Target, a DUF2087 domain-containing protein from Zhihengliuella: MSALDWRRLVAVLASQDQRTVFAHLLLGQDPGPALAEMKPKTRGKVRAALLASGVVEDDDGALTVRDGAFKEMLAASAPARREGIERFRNGRRIVQFPASPAERRELLEWVASEALEPGEQLDERGVNERLGEFHPDTALVRRYLVDHDLLRRSPDGSVYVRDAAN
Starting binder, a helical minibinder of 82 residues: SEEESKEILKNLRDLFREIMEKRPKKSSEQQKLMGELLLAIAYEALGPNAEPIIKILKEILSEEEFEEVMEEFEELIEEIEN

Backbone model:
């Protein structure tokens, strides 16, 4: 039951001493020399902060980065991430396309899932009619969907298929 | 906030500079772990605006290393969301 919290991870980055030890751990290096240079109180605080992060563990006195910890953090946040793209839309209408390619792909995945059925085949007019409630420039949205492989266009352009295989 | 995001980016940049200075030459395991860390932070701390993190990666990593990290990111997202 991992309660990984990005705020605790970011807190590790707040001090130079914590960053230095964390860098050693990320590289698989012994942080002992760096810890030994610290005053005992500081060393204790650094160790406690690293352990509280959720990505560092104490293995018989040795600090290590937990295998898979960052994947677990990403997995725990996936539902919140999908809700995060709602700032780029109002209901079913896109209000802003994200500048980030990753966020733009995520928004477009939502559009495809809402506008089309898996494996559905439509001509260009049919696709545009489905996309119209999401954005007035349906040609732009259709092009984005094809460019991101969320919609596949036949060689002659007569048929579009939603690529729902995942 | 904007100021909070700038501080996080500065601290992250300092961390990755230190990692690159200390790392053994050419280690794919450290590159993978670093990419996962950076992407986790981008997903959670900066929210939908991951562009500044991508810029940091481009400043610190070689072109080949950057491509490897971006491939890892795409695989991780697909794995998690599917």
């Amino acid at each position: 039951m991992s309660a990984l919290d990005w705020r605790r991870l970011v807190a590790v980055l707040a001090s130079q001493d914590q960053r230095t030890v964390f860098a050693h751990l990320l590289l698989g290096q012994d942080p002992g020399p760096a810890l030994a240079e610290m005053k005992p109180k500081t060393r204790g605080k650094v160790r406690a902060a690293l352990l509280a992060s959720g990505v560092v563990e104490d293995d018989d006195g040795a600090l290590t980065v937990r295998d898979g910890a960052f994947k677990e953090m990403l997995a725990a946040s996936a539902p919140a991430r999908r809700e995060g793209i709602e700032r780029f839309r109002n209901g079913r209408r896109i209000v802003q396309f994200p500048a980030s390619p990753a966020e733009r792909r995520e928004l477009l995945e939502w559009v495809a899932s809402e506008a089309l059925e898996p494996g559905e085949q439509l001509d260009e007019r049919g696709v545009n009619e489905r996309l119209g409630e999401f954005h007035p420039d349906t040609a732009l949205v259709r092009r984005y969907l094809v460019d991101h492989d969320l919609l596949r266009r036949s060689p002659d352009g007569s048929v579009y298929v939603r690529d729902a295989a995942n | 906030s904007e100021e909070e995001s700038k501080e996080i980016l500065k601290n992250l940049r300092d961390l990755f500079r230190e990692i690159m200075e200390k790392r053994p030459k050419k280690s794919s395991e450290q590159q993978k772990l670093m990419g996962e860390l950076l992407l986790a932070i981008a997903y959670e701390a900066l929210g939908p605006n991951a562009e500044p993190i991508i810029k940091i990666l481009k400043e610190i990593l070689s072109e080949e290393e950057f491509e490897e990290v971006m491939e890892e990111f795409e695989e991780l997202i697909e794995e998690i969301e599917n």

Everything below, structures and outcomes alike, was computed; nothing was measured in an assay.

The starting binder was modelled against a largely greasy, helical surface of the target. Its helix 1 ran along the target's V10, L13, R19, T20, F22, A23 and L27. Its helix 2 covered L9, L26, F70 and L74, with W6, M73 and S77 at one end. Helix 4 added contacts to K71, L74 and A75. Charged and polar target residues, notably R19, T20, K71 and R81, lay among the greasy ones. Each variant below was compared with the running best, which at first was the starting binder.

## A40->T

The A40->T variant's affinity probably stayed level with the running best. A40, on helix 2, had packed against the target's L74. The variant's complex could not be modelled with confidence, so the fate of that contact is unknown. Threonine is only a little larger than alanine, which may be why the edit was tolerated. The running best was kept.

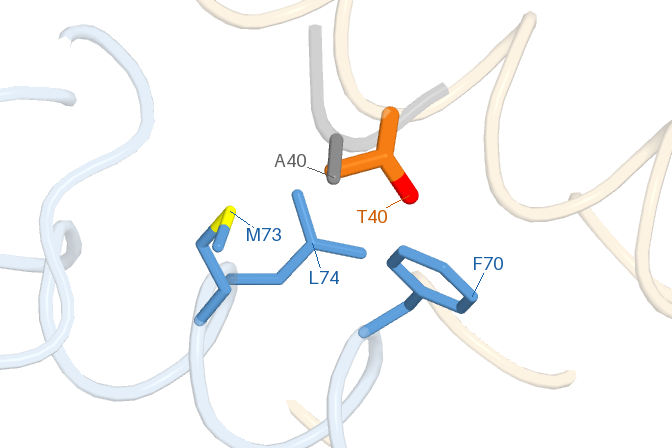
The A40->T edit, old side chain gray and new one orange, near the target's F70, M73 and L74 in blue. The close-ups each come from a single predicted structure, whose polar contacts are dashed; the text goes by what most predictions agree on, which may be fewer bonds.

## G47->P/E81->Y

Binding to the target after G47->P/E81->Y was reduced, tentatively. G47, in the loop after helix 2, had no steady target contact, and E81, on helix 4, only grazed the target's R82. No reliable pose came with the variant. Tyrosine removes a negative charge near an arginine, a possible cost, but the pair was tested together and neither edit can be blamed alone. Neither was carried forward.

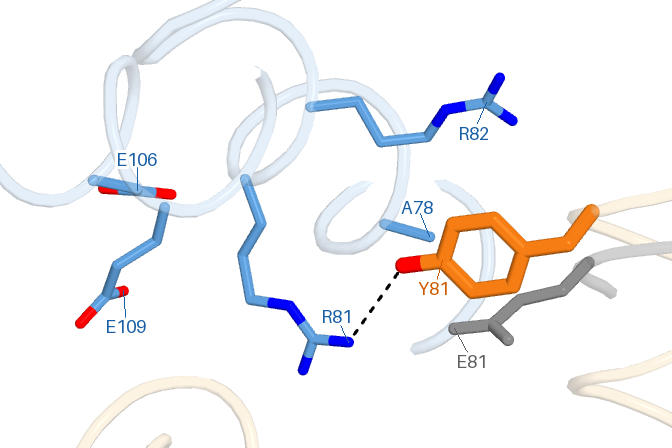
The E81->Y edit beside the target's A78, R81, R82, E106 and E109.

## I8->T

There was reason to expect that I8->T made binding to the target weaker. I8, on helix 1, had packed against the target's V10. The new pose was uncertain, but threonine is more polar than isoleucine and probably suits a valine neighbor less well. I8 stayed.

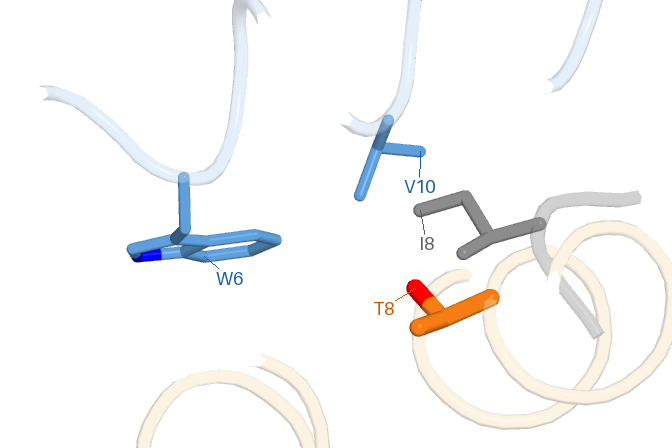
The I8->T edit near the target's W6 and V10.

## F73->Q

Modeling suggested that, upon F73->Q, the binder retained its affinity for the target. F73, on helix 4, had no steady target contact, and Q73 made only a marginal one with L74. Elsewhere, the binder's E18 lost a hydrogen bond to the target's Q16. With so little resting on F73 in this pose, a neutral result is unsurprising. The edit was not adopted.

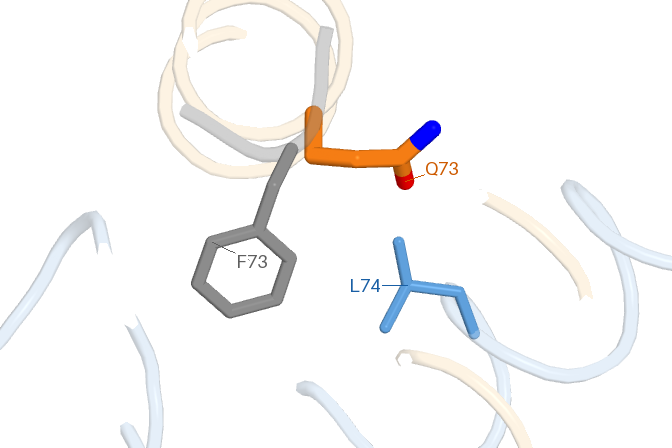
The F73->Q edit near the target's L74, with the old binder laid onto the new pose.

## L37->M/E44->I

In the presence of L37->M/E44->I, predicted binding to the target appeared enhanced. Both residues sit on helix 2. M37 kept L37's contacts with the target's F22, L26 and F70 but lost L9. I44 gave up E44's hydrogen bond to S77, kept its packing on W6, M73 and S77, and added L74. On helix 1, N11 exchanged a hydrogen bond to R19 for packing on A14, while E18 formed a salt bridge with R19 and lost its hydrogen bond to Q16. Isoleucine probably suits the mostly nonpolar surroundings of position 44, though the pair was never separated. Both edits entered the running best.

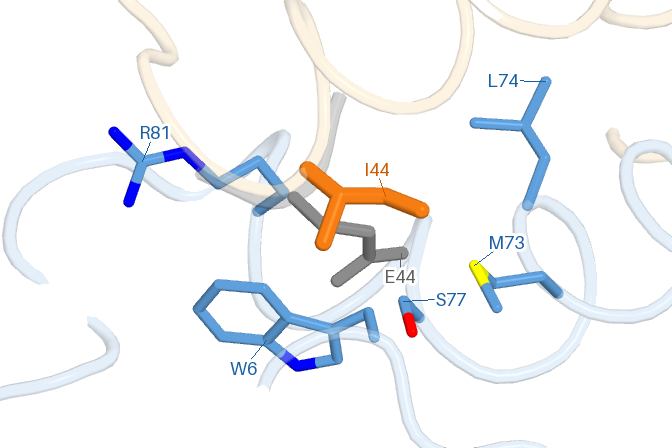
The E44->I edit among the target's W6, M73, L74, S77 and R81, with the old binder laid onto the new pose.

## E18->S

On this prediction, E18->S would make binding weaker. E18, on helix 1, had formed a salt bridge with the target's R19, and hydrogen-bonded to and packed on T20. The variant had no dependable pose. Serine is much shorter than glutamate and probably filled less of this space. E18 was retained.

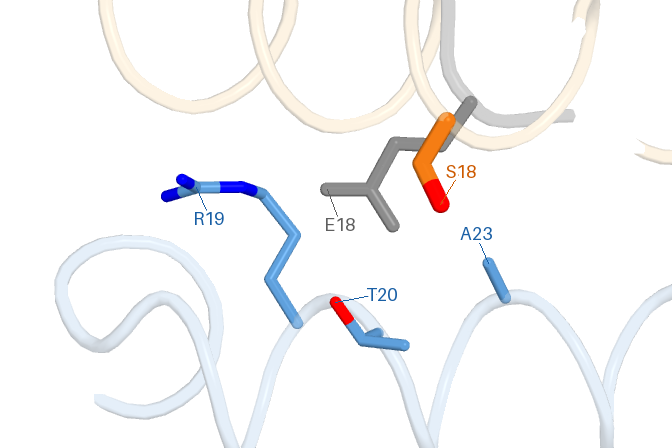
The E18->S edit near the target's R19, T20 and A23, with the variant laid onto the earlier design's pose.

## E18->D

The E18->D variant's affinity probably sank below the running best. The same contacts with the target's R19 and T20 were at stake, and again the pose was unreliable. Aspartate keeps the negative charge on a shorter side chain, so reach may matter here as well as charge. E18 remained in place.

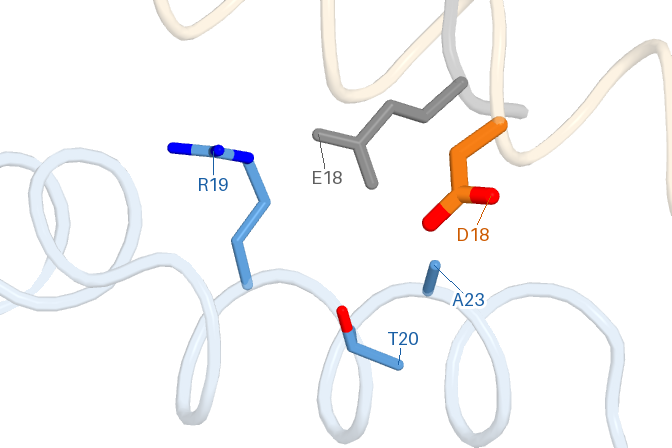
The E18->D edit near the target's R19, T20 and A23.

## L15->Y

Binding to the target after L15->Y was much reduced, tentatively. L15, on helix 1, had packed among the target's R19, F22, A23 and L26. The model did not settle on a trustworthy pose for Y15. Tyrosine is bulkier and more polar than leucine, and may not have fitted a site already lined on several sides. The running best kept its leucine.

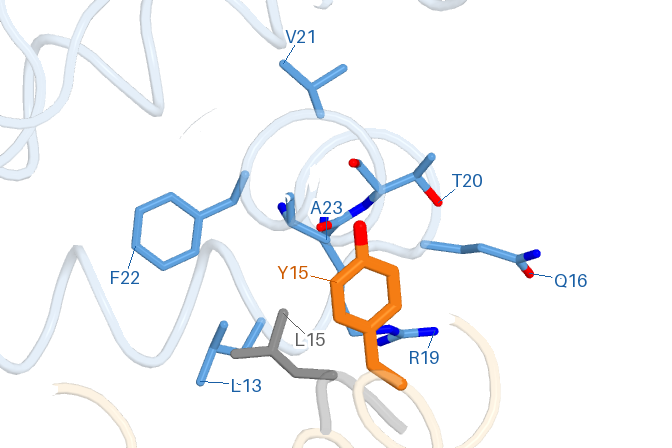
The L15->Y edit near the target's L13, Q16, R19, T20, V21, F22 and A23, with the variant laid onto the earlier design's pose.

## G47->P

There was reason to expect that G47->P made binding to the target stronger. This was the loop edit tested earlier alongside E81->Y, now alone and on an updated running best. Residue 47 grazed the target's R81 both before and after. The binder's pose shifted, and D14 lost a salt bridge with the target's R19. The contacts do not explain the gain; proline is more rigid than glycine, so a stiffer loop is one possibility. P47 was carried forward.

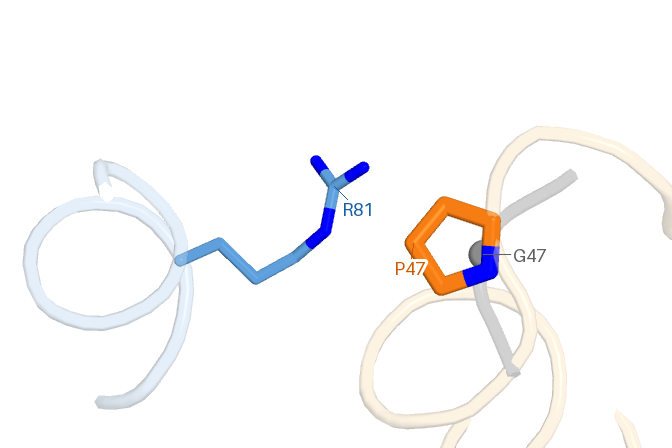
The G47->P edit near the target's R81.

## E18->F

Modeling suggested that, upon E18->F, the binder gained much affinity for the target. E18's salt bridge with the target's R19 and hydrogen bond to T20 disappeared, and F18 packed on T20, A23 and H24 instead. Nearby, M34 picked up packing on L26, while L15 lost F22 and K22 lost H24. A large, nonpolar aromatic ring probably covered this patch better than the charged side chain had. F18 joined the running best.

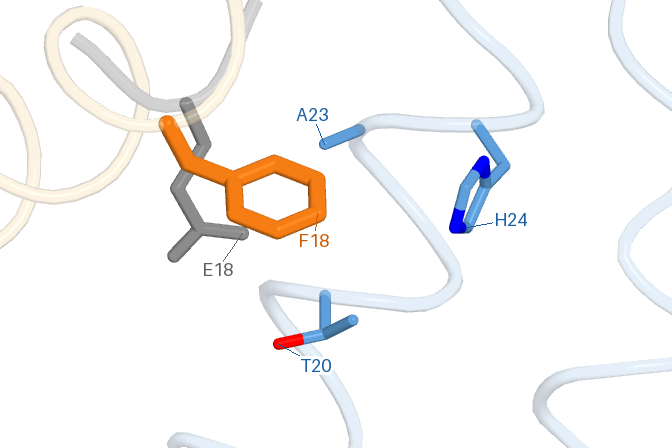
The E18->F edit near the target's T20, A23 and H24, with the old binder laid onto the new pose.

## Q30->K/L33->E

In the presence of Q30->K/L33->E, predicted binding to the target appeared greatly diminished. Both positions are on helix 2. Q30 had packed on the target's L27 and hydrogen-bonded to its backbone; K30 merely brushed L26, L27 and G28. L33 had packed on L26, V65 and F70, whereas E33 sat near D67, another negative charge. The pose shifted, and new polar contacts from N11, D14 and K22 did not make up the difference. Swapping a greasy side chain for an acid near an aspartate was probably costly, but the edits were not tested apart. Both were dropped.

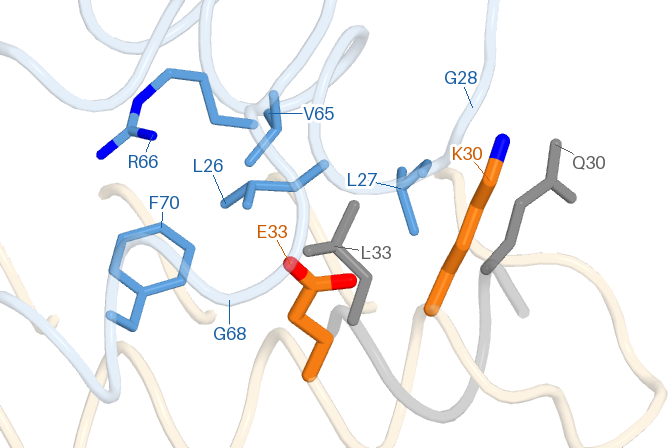
The Q30->K/L33->E edits near the target's L26, L27, G28, V65, R66, G68 and F70.

## I8->W

On this prediction, I8->W would make binding much weaker. W8 kept the contact with the target's V10 and added W6. Around it, N11 lost packing on A14 and gained a hydrogen bond to R19, D14 stopped packing on R19, and L15 exchanged L26 for F22. Tryptophan's bulk may have disturbed its neighbors on helix 1, outweighing the added contact. I8 was kept.

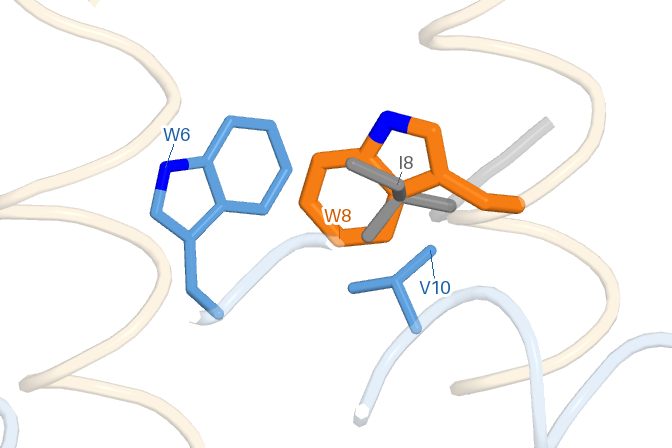
The I8->W edit near the target's W6 and V10, with the old binder laid onto the new pose.

## R23->F

The R23->F variant's affinity probably stayed level with the running best. R23, in the loop after helix 1, had packed on the target's L27. F23 kept that contact and added H24 and Q29, but L15 and M34 lost L26, and L33 lost V65. The local gain was perhaps offset by these losses. R23 stayed.

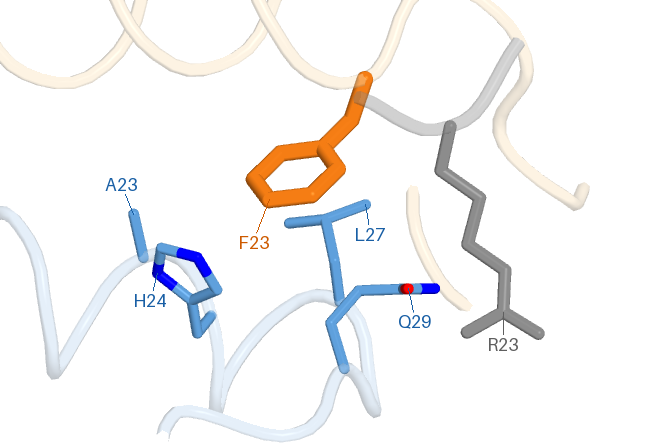
The R23->F edit near the target's A23, H24, L27 and Q29.

## Y43->F

Binding to the target after Y43->F was much reduced, tentatively. Y43, on helix 2, had packed on the target's L74 and R81, and its backbone had hydrogen-bonded to R81. F43 kept only L74. The edit removes just a hydroxyl group, and the contacts do not fully explain so large a drop. Y43 was retained.

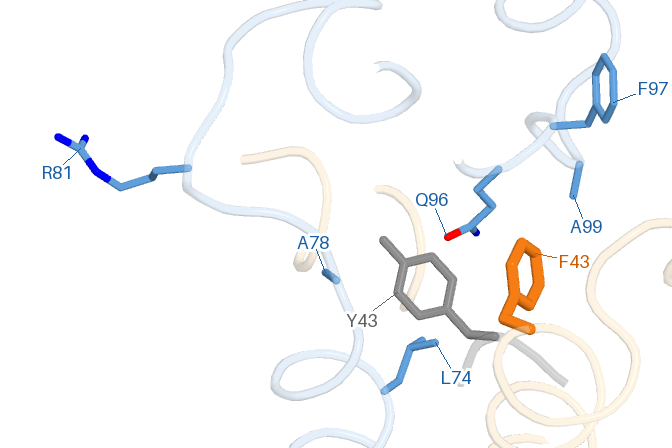
The Y43->F edit near the target's L74, A78, R81, Q96, F97 and A99.

## Q30->R

There was reason to expect that Q30->R made binding to the target stronger. Q30's side chain had hydrogen-bonded to the backbone of the target's L27; R30's bonded to the backbone of L25 and L26 while still packing on L27. Elsewhere, I19 gained L26, A40 gained F70, and E81 formed a salt bridge with R82, while L33 lost L26 and Y43 lost R81. Arginine's longer, polar side chain probably suits this stretch of exposed backbone. R30 was carried forward.

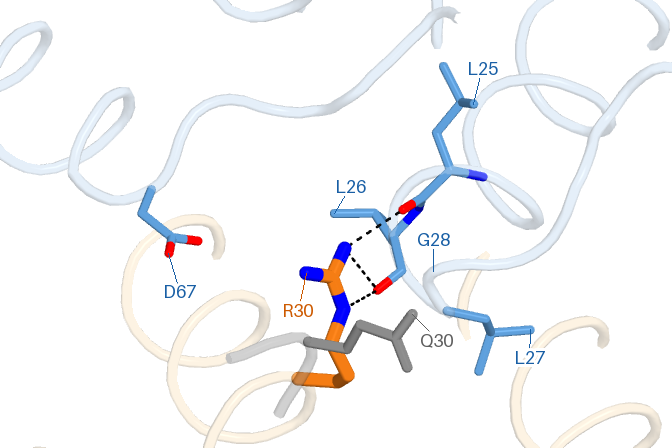
The Q30->R edit near the target's L25, L26, L27, G28 and D67.

## R23->L/E74->W

Modeling suggested that, upon R23->L/E74->W, the binder lost much affinity for the target. L23 kept L27 and added the target's A23 and H24. W74, on helix 4, kept S100 and added A99 and P101. Yet on helix 1, L15 and I19 lost L26, and F18 lost H24. Those losses may have contributed, but the contacts leave the size of the drop unexplained, and the edits were not separated. Neither was adopted.

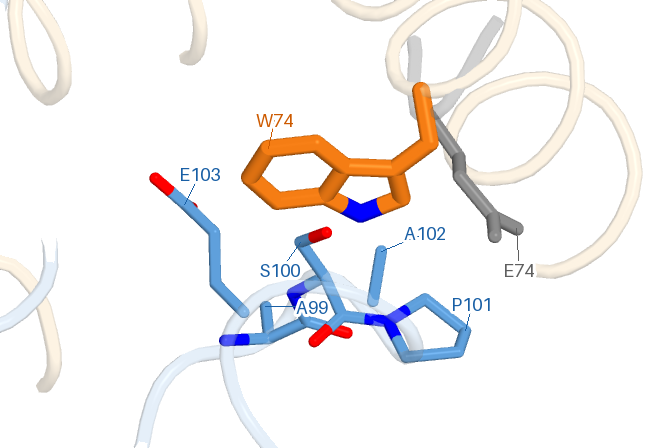
The E74->W edit near the target's A99, S100, P101, A102 and E103.

## I77->K/E81->Y

In the presence of I77->K/E81->Y, predicted binding to the target appeared greatly diminished. Both sit on helix 4. I77 had packed on the target's L74, and K77 found no steady partner. E81 had packed on R82 and formed a salt bridge with it; Y81 packed on A78 and R81 instead. Losing a greasy contact and a charge pair together probably hurt, though the shares are unknown. The running best was unchanged.

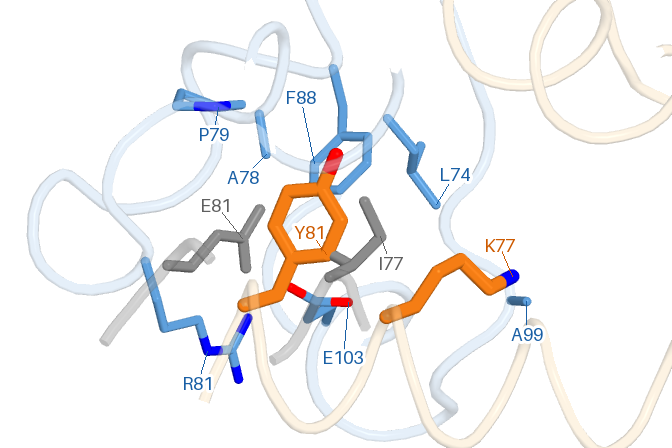
The I77->K/E81->Y edits near the target's L74, A78, P79, R81, F88, A99 and E103.

## I80->A

On this prediction, I80->A would make binding much weaker. I80, near the end of helix 4, had packed on the target's L74, A75 and A78. A80 only skimmed them, and E81's salt bridge with R82 was lost. Alanine is probably too small to fill the space. I80 stayed.

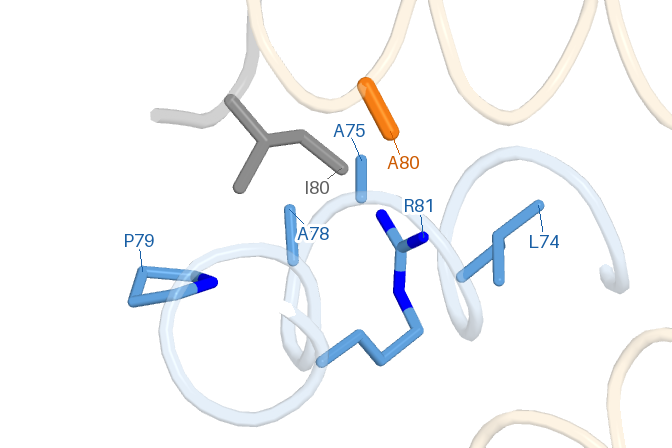
The I80->A edit near the target's L74, A75, A78, P79 and R81.

## The overall best

The best design was the running best that carried E18->F, Q30->R, L37->M, E44->I and G47->P. Its predicted binding was far stronger than the starting binder's, and its interface was modelled with confidence.

Final binder: SEEESKEILKNLRDLFRFIMEKRPKKSSERQKLMGEMLLAIAYIALPPNAEPIIKILKEILSEEEFEEVMEEFEELIEEIEN

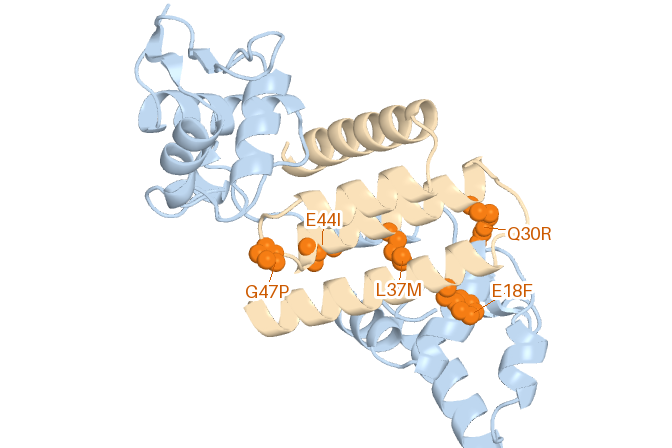
The whole final complex, target pale blue and binder pale orange, with the side chains that differ from the start as orange spheres.

## What this target wants from a binder

The predictions favor a greasy core with a few well-placed polar contacts.

On helix 1, they favor a large aromatic at 18, over T20, A23 and H24; glutamate was weaker there, and serine and aspartate weaker still. Position 15 favors leucine over tyrosine. Position 8 favors isoleucine, since both threonine and tryptophan lowered predicted binding.

On helix 2, position 30 favors arginine, whose side chain can bond to the target's exposed backbone at L25 and L26. Methionine at 37 and isoleucine at 44 helped as a pair, so their separate worth is unknown. Tyrosine is favored at 43, for reasons the contacts leave unclear. An acid at 33, near D67, looks unwise, though it was tested only with Q30->K.

On helix 4, position 80 favors isoleucine over alanine. Keeping isoleucine at 77 and glutamate at 81 is the cautious choice: tyrosine at 81 appeared only in weaker variants, but always with another edit.

In the loops, proline at 47 helped when tested alone. Position 23 tolerated phenylalanine; leucine there was tried only alongside E74->W, in a much weaker variant.

Above all, an added contact at one position is no guarantee of tighter predicted binding if neighboring residues lose theirs.